# A minibinder against a BrnT family toxin

The binder covered a surface of a BrnT family toxin where β-strands met a helix. Hydrophobic side chains lined the middle of this patch, while exposed backbone and charged residues bordered it.

Target sequence: MGRTIVSVDGCFEWDEEKAIANQKKHGIAFEKVLPVLLDPRKLEFHDAMHSDYEEWYITIGNASQRTVLLVIVCSTERDGRTRLISARLASRIEEGIYYGK

Starting binder, a helical design of 74 residues: NEEEEEEEEQYRQAAELMVNLLANNMPHLFLAALAALEAAARRTGNPVIAEGVRELRVEYRRYQRRQARRRRRQ

The predicted pose of the binder on its target:
């Protein structure tokens, strides 16, 4: 477990070692997915399969402001901040979910 | 083989998200995604994906039963 990194605006946080692992595995830097929260077309819902102790949430949204980069972000809330758990590219099936709403 | 394993992983990730759609009362999106997975199972011939489609149909029937019980309480 690494130290907690807090975003510049103070609204987000993540474990440093998990962010490094996420970038190696999925090619996604946590700093780059923050725009998903500004996507007015995002889908956000409760992660019932992982919410035994903490409420985990899944967000499907566009992480790019100029093009389209759909990502799946898993997060939780901690002390008024959103803690990023993982982020990956959406599959074709998951893209269909985003556009089919 | 590696292509089959990647297809199966993408299926597993999508299926997990689809179960969450039902838990969040979004059956329209679930059914649309199920149709797409059925097409993928036919296109690839992958029996792991085909079995997963059958399991997701079971999850949908369970959802329908839960909704029927909820309506009786209202």
């Amino acid at each position: 477990m690494g130290r907690t990194i807090v975003s510049v605006d103070g609204c987000f946080e993540w474990d440093e070692e998990k962010a490094i692992a996420n970038q190696k595995k999925h090619g996604i830097a946590f700093e780059k997915v923050l725009p998903v929260l500004l996507d007015p077309r995002k889908l956000e819902f409760h992660d019932a399969m992982h919410s035994d102790y903490e409420e985990w949430y899944i967000t499907i949204g566009n992480a790019s402001q100029r093009t389209v980069l759909l990502v799946i972000v898993c997060s939780t809330e901690r002390d008024g901040r959103t803690r990023l758990i993982s982020a990956r590219l959406a599959s074709r099936i998951e893209e269909g979910i985003y556009y089919g709403k | 083989n590696e292509e089959e394993e990647e297809e199966e992983e993408q299926y597993r990730q999508a299926a997990e998200l689809m179960v969450n759609l039902l838990a969040n009362n979004m059956p329209h999106l679930f059914l649309a995604a199920l149709a797409a997975l059925e097409a993928a199972a036919r296109r690839t011939g992958n029996p792991v994906i085909a079995e997963g489609v059958r399991e997701l149909r079971v999850e949908y029937r369970r959802y329908q039963r839960r909704q029927a019980r909820r309506r009786r309480r209202q």

The binder's first helix lay across target Phe45, Ile60 and Ile72 and beside the target loop from Asp47 to Met49. Its second helix met target Ile93, Ile97 and Lys101. All structures and binding effects were computed rather than measured, and may be mistaken.

Each mutant was made from, and compared with, the best design so far, called the baseline. Substitutions always refer to the binder, as do residues not marked as the target's.

## The first helix and the target's strands

Introducing p.Gln13His and p.Asn20Ser was predicted to raise binding. His13 kept glutamine's packing against target Arg88 and added a hydrogen bond to it. The shorter Ser20 gave up target Asp47 but still touched target Phe45 and hydrogen-bonded to the backbone of target Ala48. The new bond may have helped, although neither substitution was tested alone. Both entered the baseline.

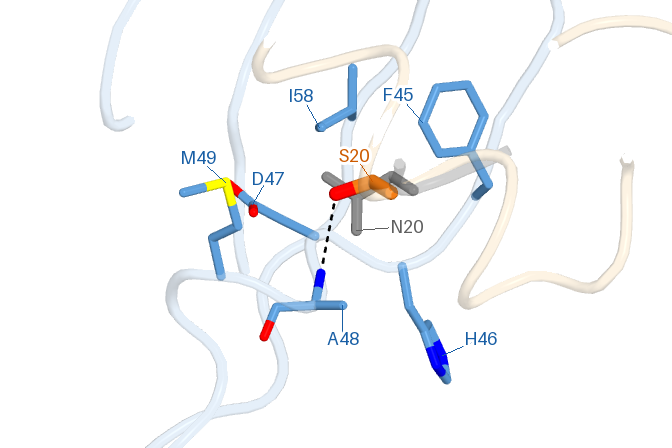
The p.Asn20Ser site, with the old side chain gray, the new one orange, and target residues including Phe45, Asp47 and Ala48 blue. In every panel, a dashed line is a polar contact in that particular model; only those that persist from model to model count as bonds in the text.

Following p.Leu17Ala and p.Asn24Thr, the modelled complex was far less stable, and the baseline stood. Leu17 had nestled among target Phe45, Ile58, Ile60, Ile72 and Glu94, while Asn24 had hydrogen-bonded to the backbone of target His46. No reliable binding geometry emerged, but alanine plausibly left a cavity, and threonine may have fallen short of that backbone.

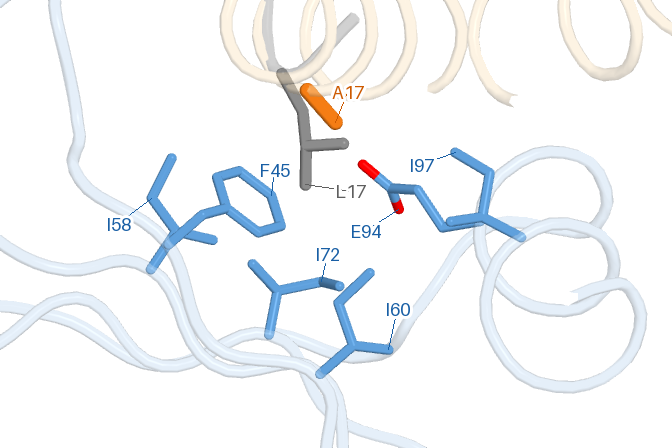
Substitution p.Leu17Ala, overlaid on the baseline pose near target Phe45, Ile60 and Ile72.

With p.Ala14Ser and p.Met26Phe, predicted binding was far worse, and neither was kept. Ala14 had rested against target Ile93 and Glu94, and Met26, in a binder loop, had grazed target Phe45. The mutant's placement was uncertain; a partly buried hydroxyl or a rigid ring in the loop could have been responsible.

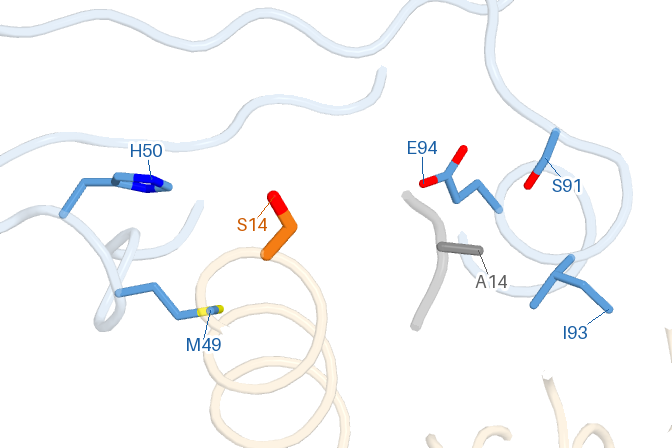
Substitution p.Ala14Ser, overlaid on the baseline pose near target Ile93 and Glu94.

In terms of computed binding, p.Glu16Leu with p.Leu17Ile was a large step backward and was dropped. Glu16 had lain against target Met49, and Leu17 in the hydrophobic centre. The new contacts could not be established. Isoleucine matches leucine in size but branches nearer the backbone, so shape may have mattered.

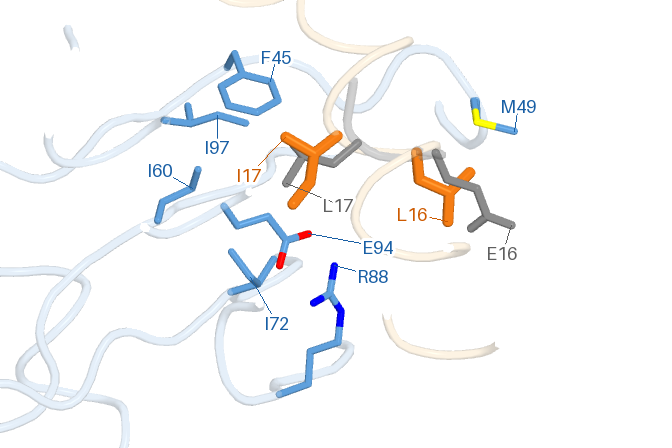
Substitutions p.Glu16Leu and p.Leu17Ile, overlaid on the baseline pose near target Met49 and Phe45.

Introducing p.Leu17Glu and p.Asn24Trp was predicted to lower binding sharply, leaving the baseline unchanged. The binder found no convincing position. Glutamate would have put a charge among the target's isoleucines, near target Glu94, and tryptophan would have replaced a small hydrogen-bonding amide with a bulky ring.

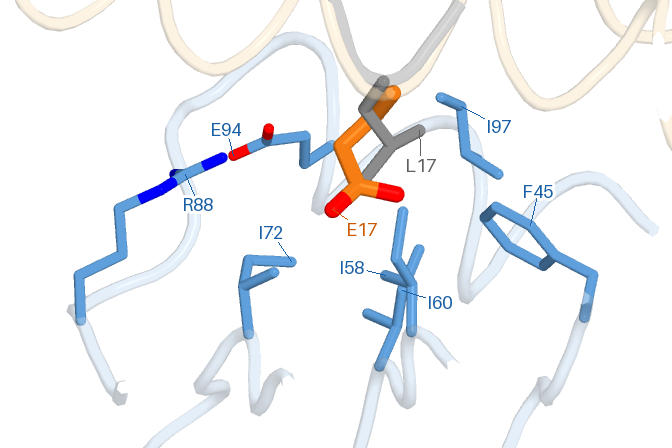
Substitution p.Leu17Glu, overlaid on the baseline pose near target Ile60, Ile72 and Glu94.

## Along the target's C-terminal helix

Following p.Gln10Ser and p.Ala14Tyr, the complex was expected to be much less stable, and both were discarded. Gln10 had only brushed target Ser91, whereas Ala14 sat directly against target Ile93 and Glu94. Tyrosine may have been too large there, though no dependable structure showed this.

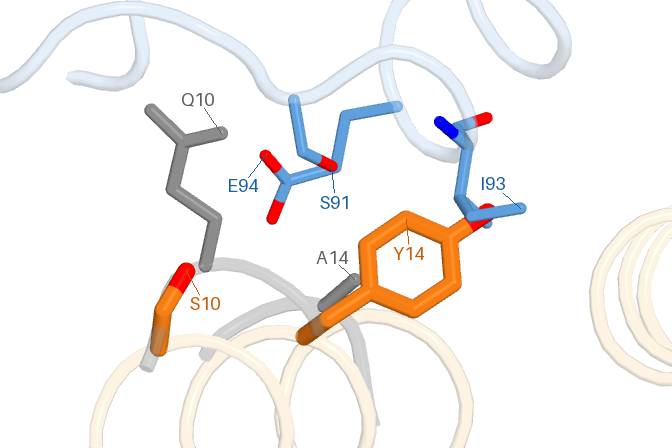
Substitutions p.Gln10Ser and p.Ala14Tyr, overlaid on the baseline pose near target Ser91, Ile93 and Glu94.

With p.Tyr11Phe and p.Leu29Val, modelled binding was worse, so the baseline held. Lacking tyrosine's hydroxyl, Phe11 made only faint contact with target Ile93, while Val29, on the second helix, still reached target Lys101. Elsewhere, Ala14 lost target Glu94, and Leu17 exchanged target Ile60 for Ile97, suggesting that the binder sat less snugly.

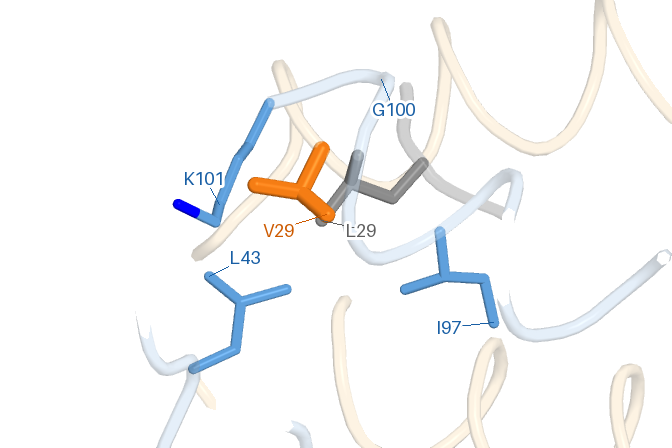
Substitution p.Leu29Val beside target Ile97, Gly100 and Lys101.

For predicted binding, p.Leu17Ile with p.Leu21Arg was a major setback and was not retained. Leu21 had bridged target Phe45 and Ile97, one helical turn from Leu17. The mutant could not be placed with confidence, perhaps because it both reshaped the hydrophobic centre and introduced a charge beside it.

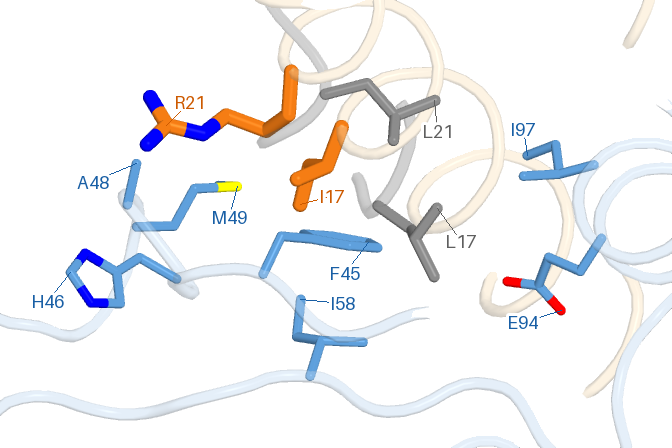
Substitutions p.Leu17Ile and p.Leu21Arg, overlaid on the baseline pose near target Phe45 and Ile97.

## The strand edge and the rim

Introducing p.Asn24Val and p.Leu37Met greatly lowered computed binding, and the baseline stayed. Asn24 had touched target Phe45 and His46, and Leu37 target Ile93. The new arrangement was doubtful, but valine's side chain cannot hydrogen-bond to backbone, and flexible methionine may have packed less firmly than leucine.

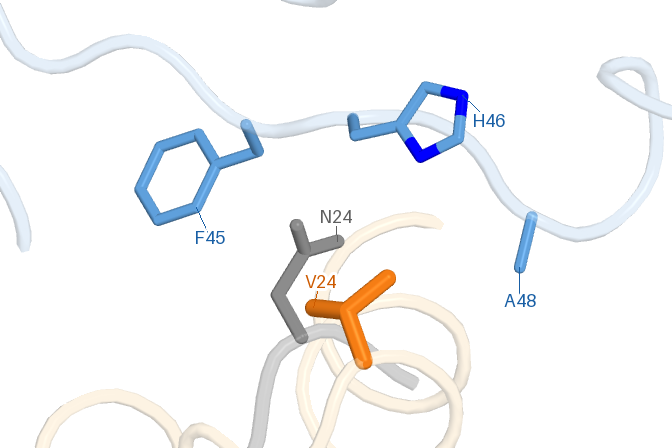
Substitution p.Asn24Val beside target Phe45, His46 and Ala48.

Following p.Ala23Tyr and p.Asn24Leu, the predicted complex was far less stable, and neither was adopted. Ala23 had scarcely reached target Ala48, and the mutant's contacts were unreliable. Leucine approximates asparagine's shape without its polarity, which pointed again to the hydrogen bond, although crowding by tyrosine was also possible.

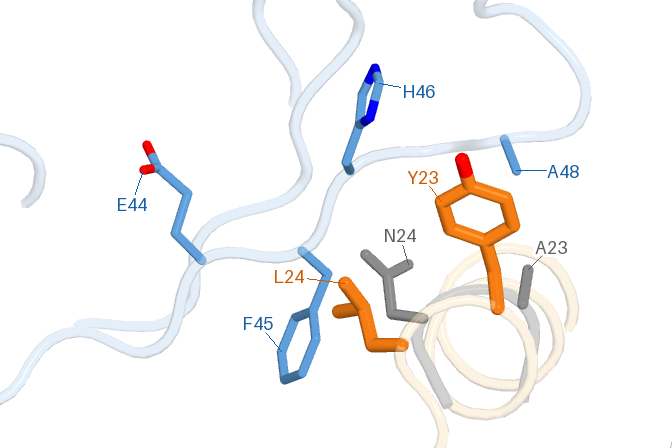
Substitutions p.Ala23Tyr and p.Asn24Leu beside target Phe45, His46 and Ala48.

With p.Ala23Ser and p.Leu29Met, binding was expected to be much worse, and the pair was set aside. The original residues had made only peripheral contacts, with target Ala48 and Lys101 respectively. These did not explain why such mild changes left no trustworthy model of the complex.

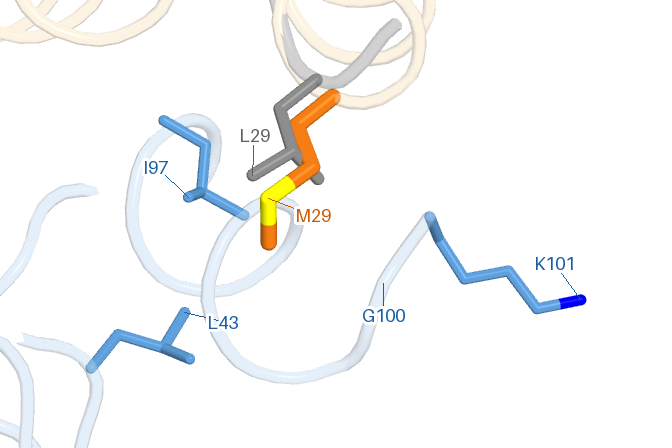
Substitution p.Leu29Met beside target Leu43, Ile97 and Lys101.

In modelled binding, p.Ala14Asn with p.Asn24Thr fell far behind the baseline, which remained in place. The binder's orientation was unresolved. Asparagine would have pressed a polar amide against target Ile93, where alanine had offered a methyl group, while threonine probably sacrificed the bond to target His46.

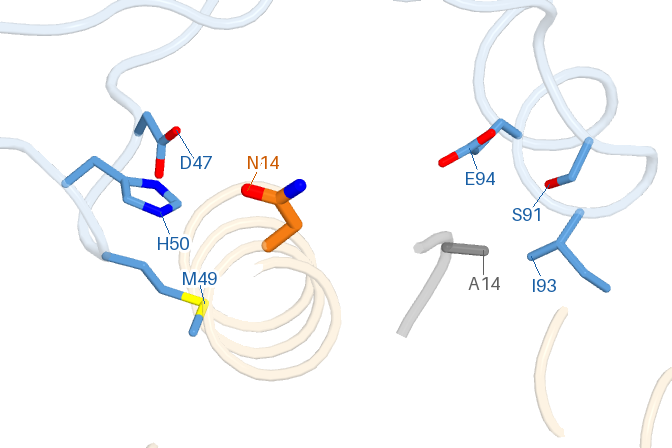
Substitution p.Ala14Asn, overlaid on the baseline pose near target Ile93 and Glu94.

Introducing p.Asn24Met and p.Ala36Glu was predicted to weaken binding severely, so both were rejected. No clear docking emerged. Methionine could not reproduce the amide's bond to target His46, and glutamate would have brought a charge to where Ala36 had skimmed the nonpolar target Ile93.

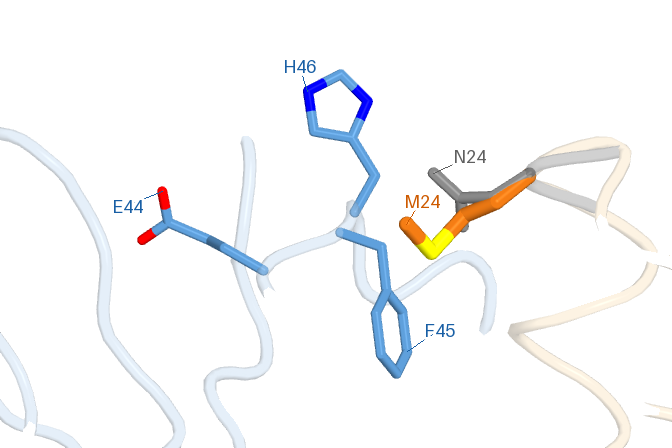
Substitution p.Asn24Met, overlaid on the baseline pose near target Glu44, Phe45 and His46.

Following p.Ser20Val and p.Leu29Ala, the computed complex was less stable, and the baseline was kept. Val20 touched target Phe45 and Asp47 but lost serine's hydrogen bond to target Ala48, and Ala29 no longer reached target Lys101. Leu17 traded target Ile72 for Ile97, and Met26 settled against target Phe45. The added packing apparently did not repay the losses.

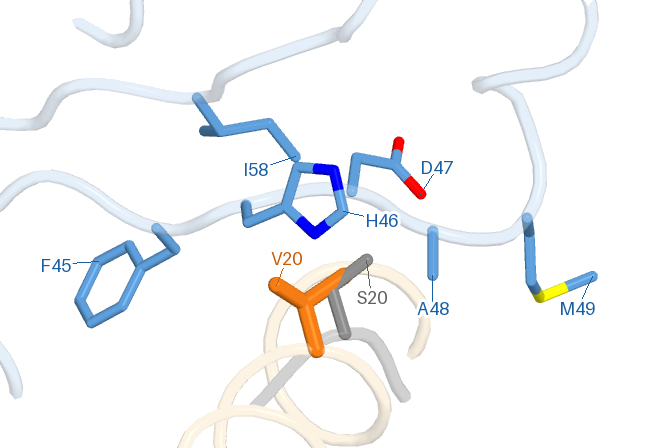
Substitution p.Ser20Val beside target Phe45, Asp47 and Ala48.

## The flanks of the hydrophobic centre

With p.His13Trp and p.Leu21Arg, predicted binding was far worse, and neither was carried forward. His13 had hydrogen-bonded to target Arg88, and Leu21 had covered target Phe45 and Ile97. Without a credible structure, the ring's bulk and the cost of burying arginine both remained possible causes.

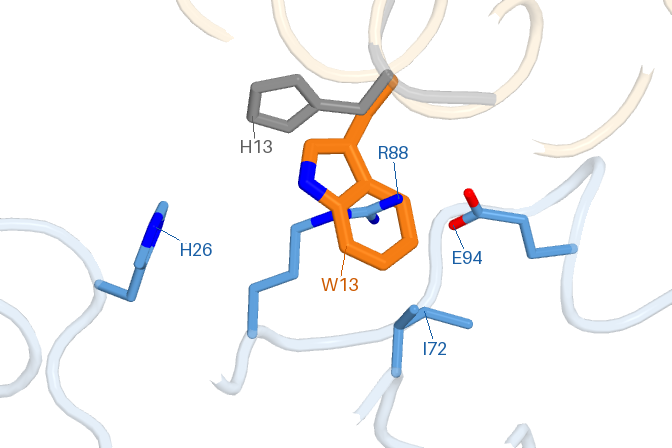
Substitution p.His13Trp, overlaid on the baseline pose near target Ile72, Arg88 and Glu94.

In terms of predicted binding, p.Ala14Leu with p.Arg72Ala was an improvement, and this mutant became the baseline. Leu14 met target Ile93 and Glu94 as alanine had, but offered more nonpolar surface. Met26 gained packing against target Leu43 and Phe45, as did Ala36 against target Ile93. Leu17 lost target Ile60, and binder Arg43 no longer lay near the like-charged target Arg92. Binder position 72, on the third helix, made no lasting target contact before or after, so Leu14 seemed the likelier contributor, though its effect was not isolated.

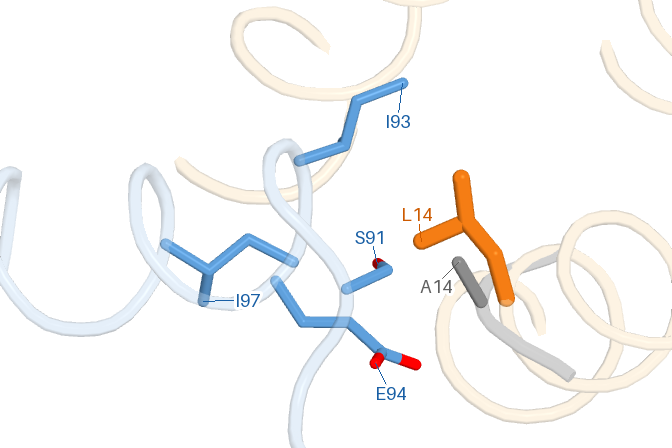
Substitution p.Ala14Leu beside target Ser91, Ile93, Glu94 and Ile97.

Introducing p.Leu21Trp and p.Ala36Trp greatly reduced modelled binding, and the baseline was retained. Leu21 had lain against target Phe45, and Ala36 against target Ile93. The mutant had no well-defined placement, perhaps because two large rings could not fit where the surfaces already met.

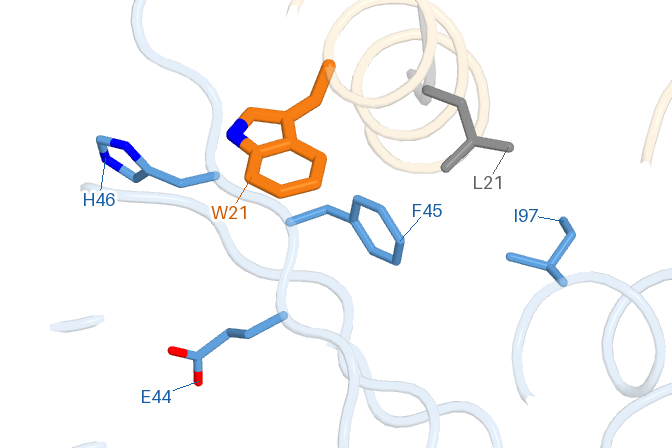
Substitution p.Leu21Trp, overlaid on the baseline pose near target Phe45 and Ile97.

## The interface as a whole

The best design carried p.Gln13His, p.Ala14Leu, p.Asn20Ser and p.Arg72Ala. It was predicted to bind far better than the starting design, through a confidently modelled interface.

Final sequence: NEEEEEEEEQYRHLAELMVSLLANNMPHLFLAALAALEAAARRTGNPVIAEGVRELRVEYRRYQRRQARRRARQ

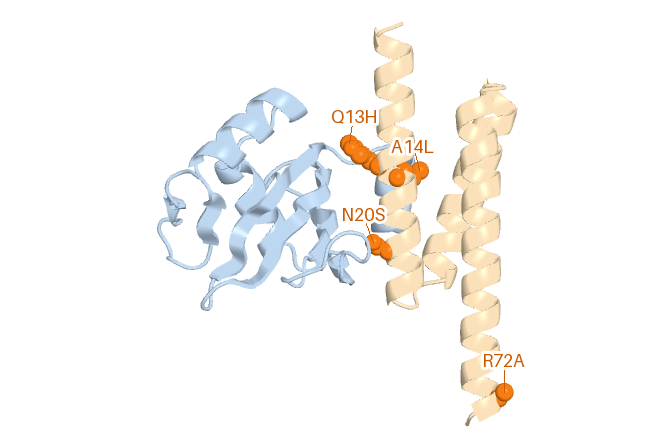
The whole final complex, with the target pale blue, the binder pale orange, and side chains that differ from the start as orange spheres.

Because substitutions came in pairs, the preferences of single positions remained inferences. The predictions favored a centre built from leucines: Leu17 against target Phe45 and Ile72, Leu21 against target Phe45, and Leu14 against target Ile93 and Glu94. Beside it, they favored small polar side chains that hydrogen-bonded to the target's backbone, Ser20 to target Ala48 and Asn24 to target His46. The preferred rim had His13 against target Arg88, Leu29 reaching target Lys101, and a small Ala36 alongside Leu37 on target Ile93.

The same predictions argued against shrinking, β-branching or charging position 17, placing arginine or tryptophan at 21, putting serine, asparagine or tyrosine at 14, and replacing Asn24. Extra hydrophobicity appeared useful only where it fitted the target's shape and left the hydrogen bonds to its backbone intact.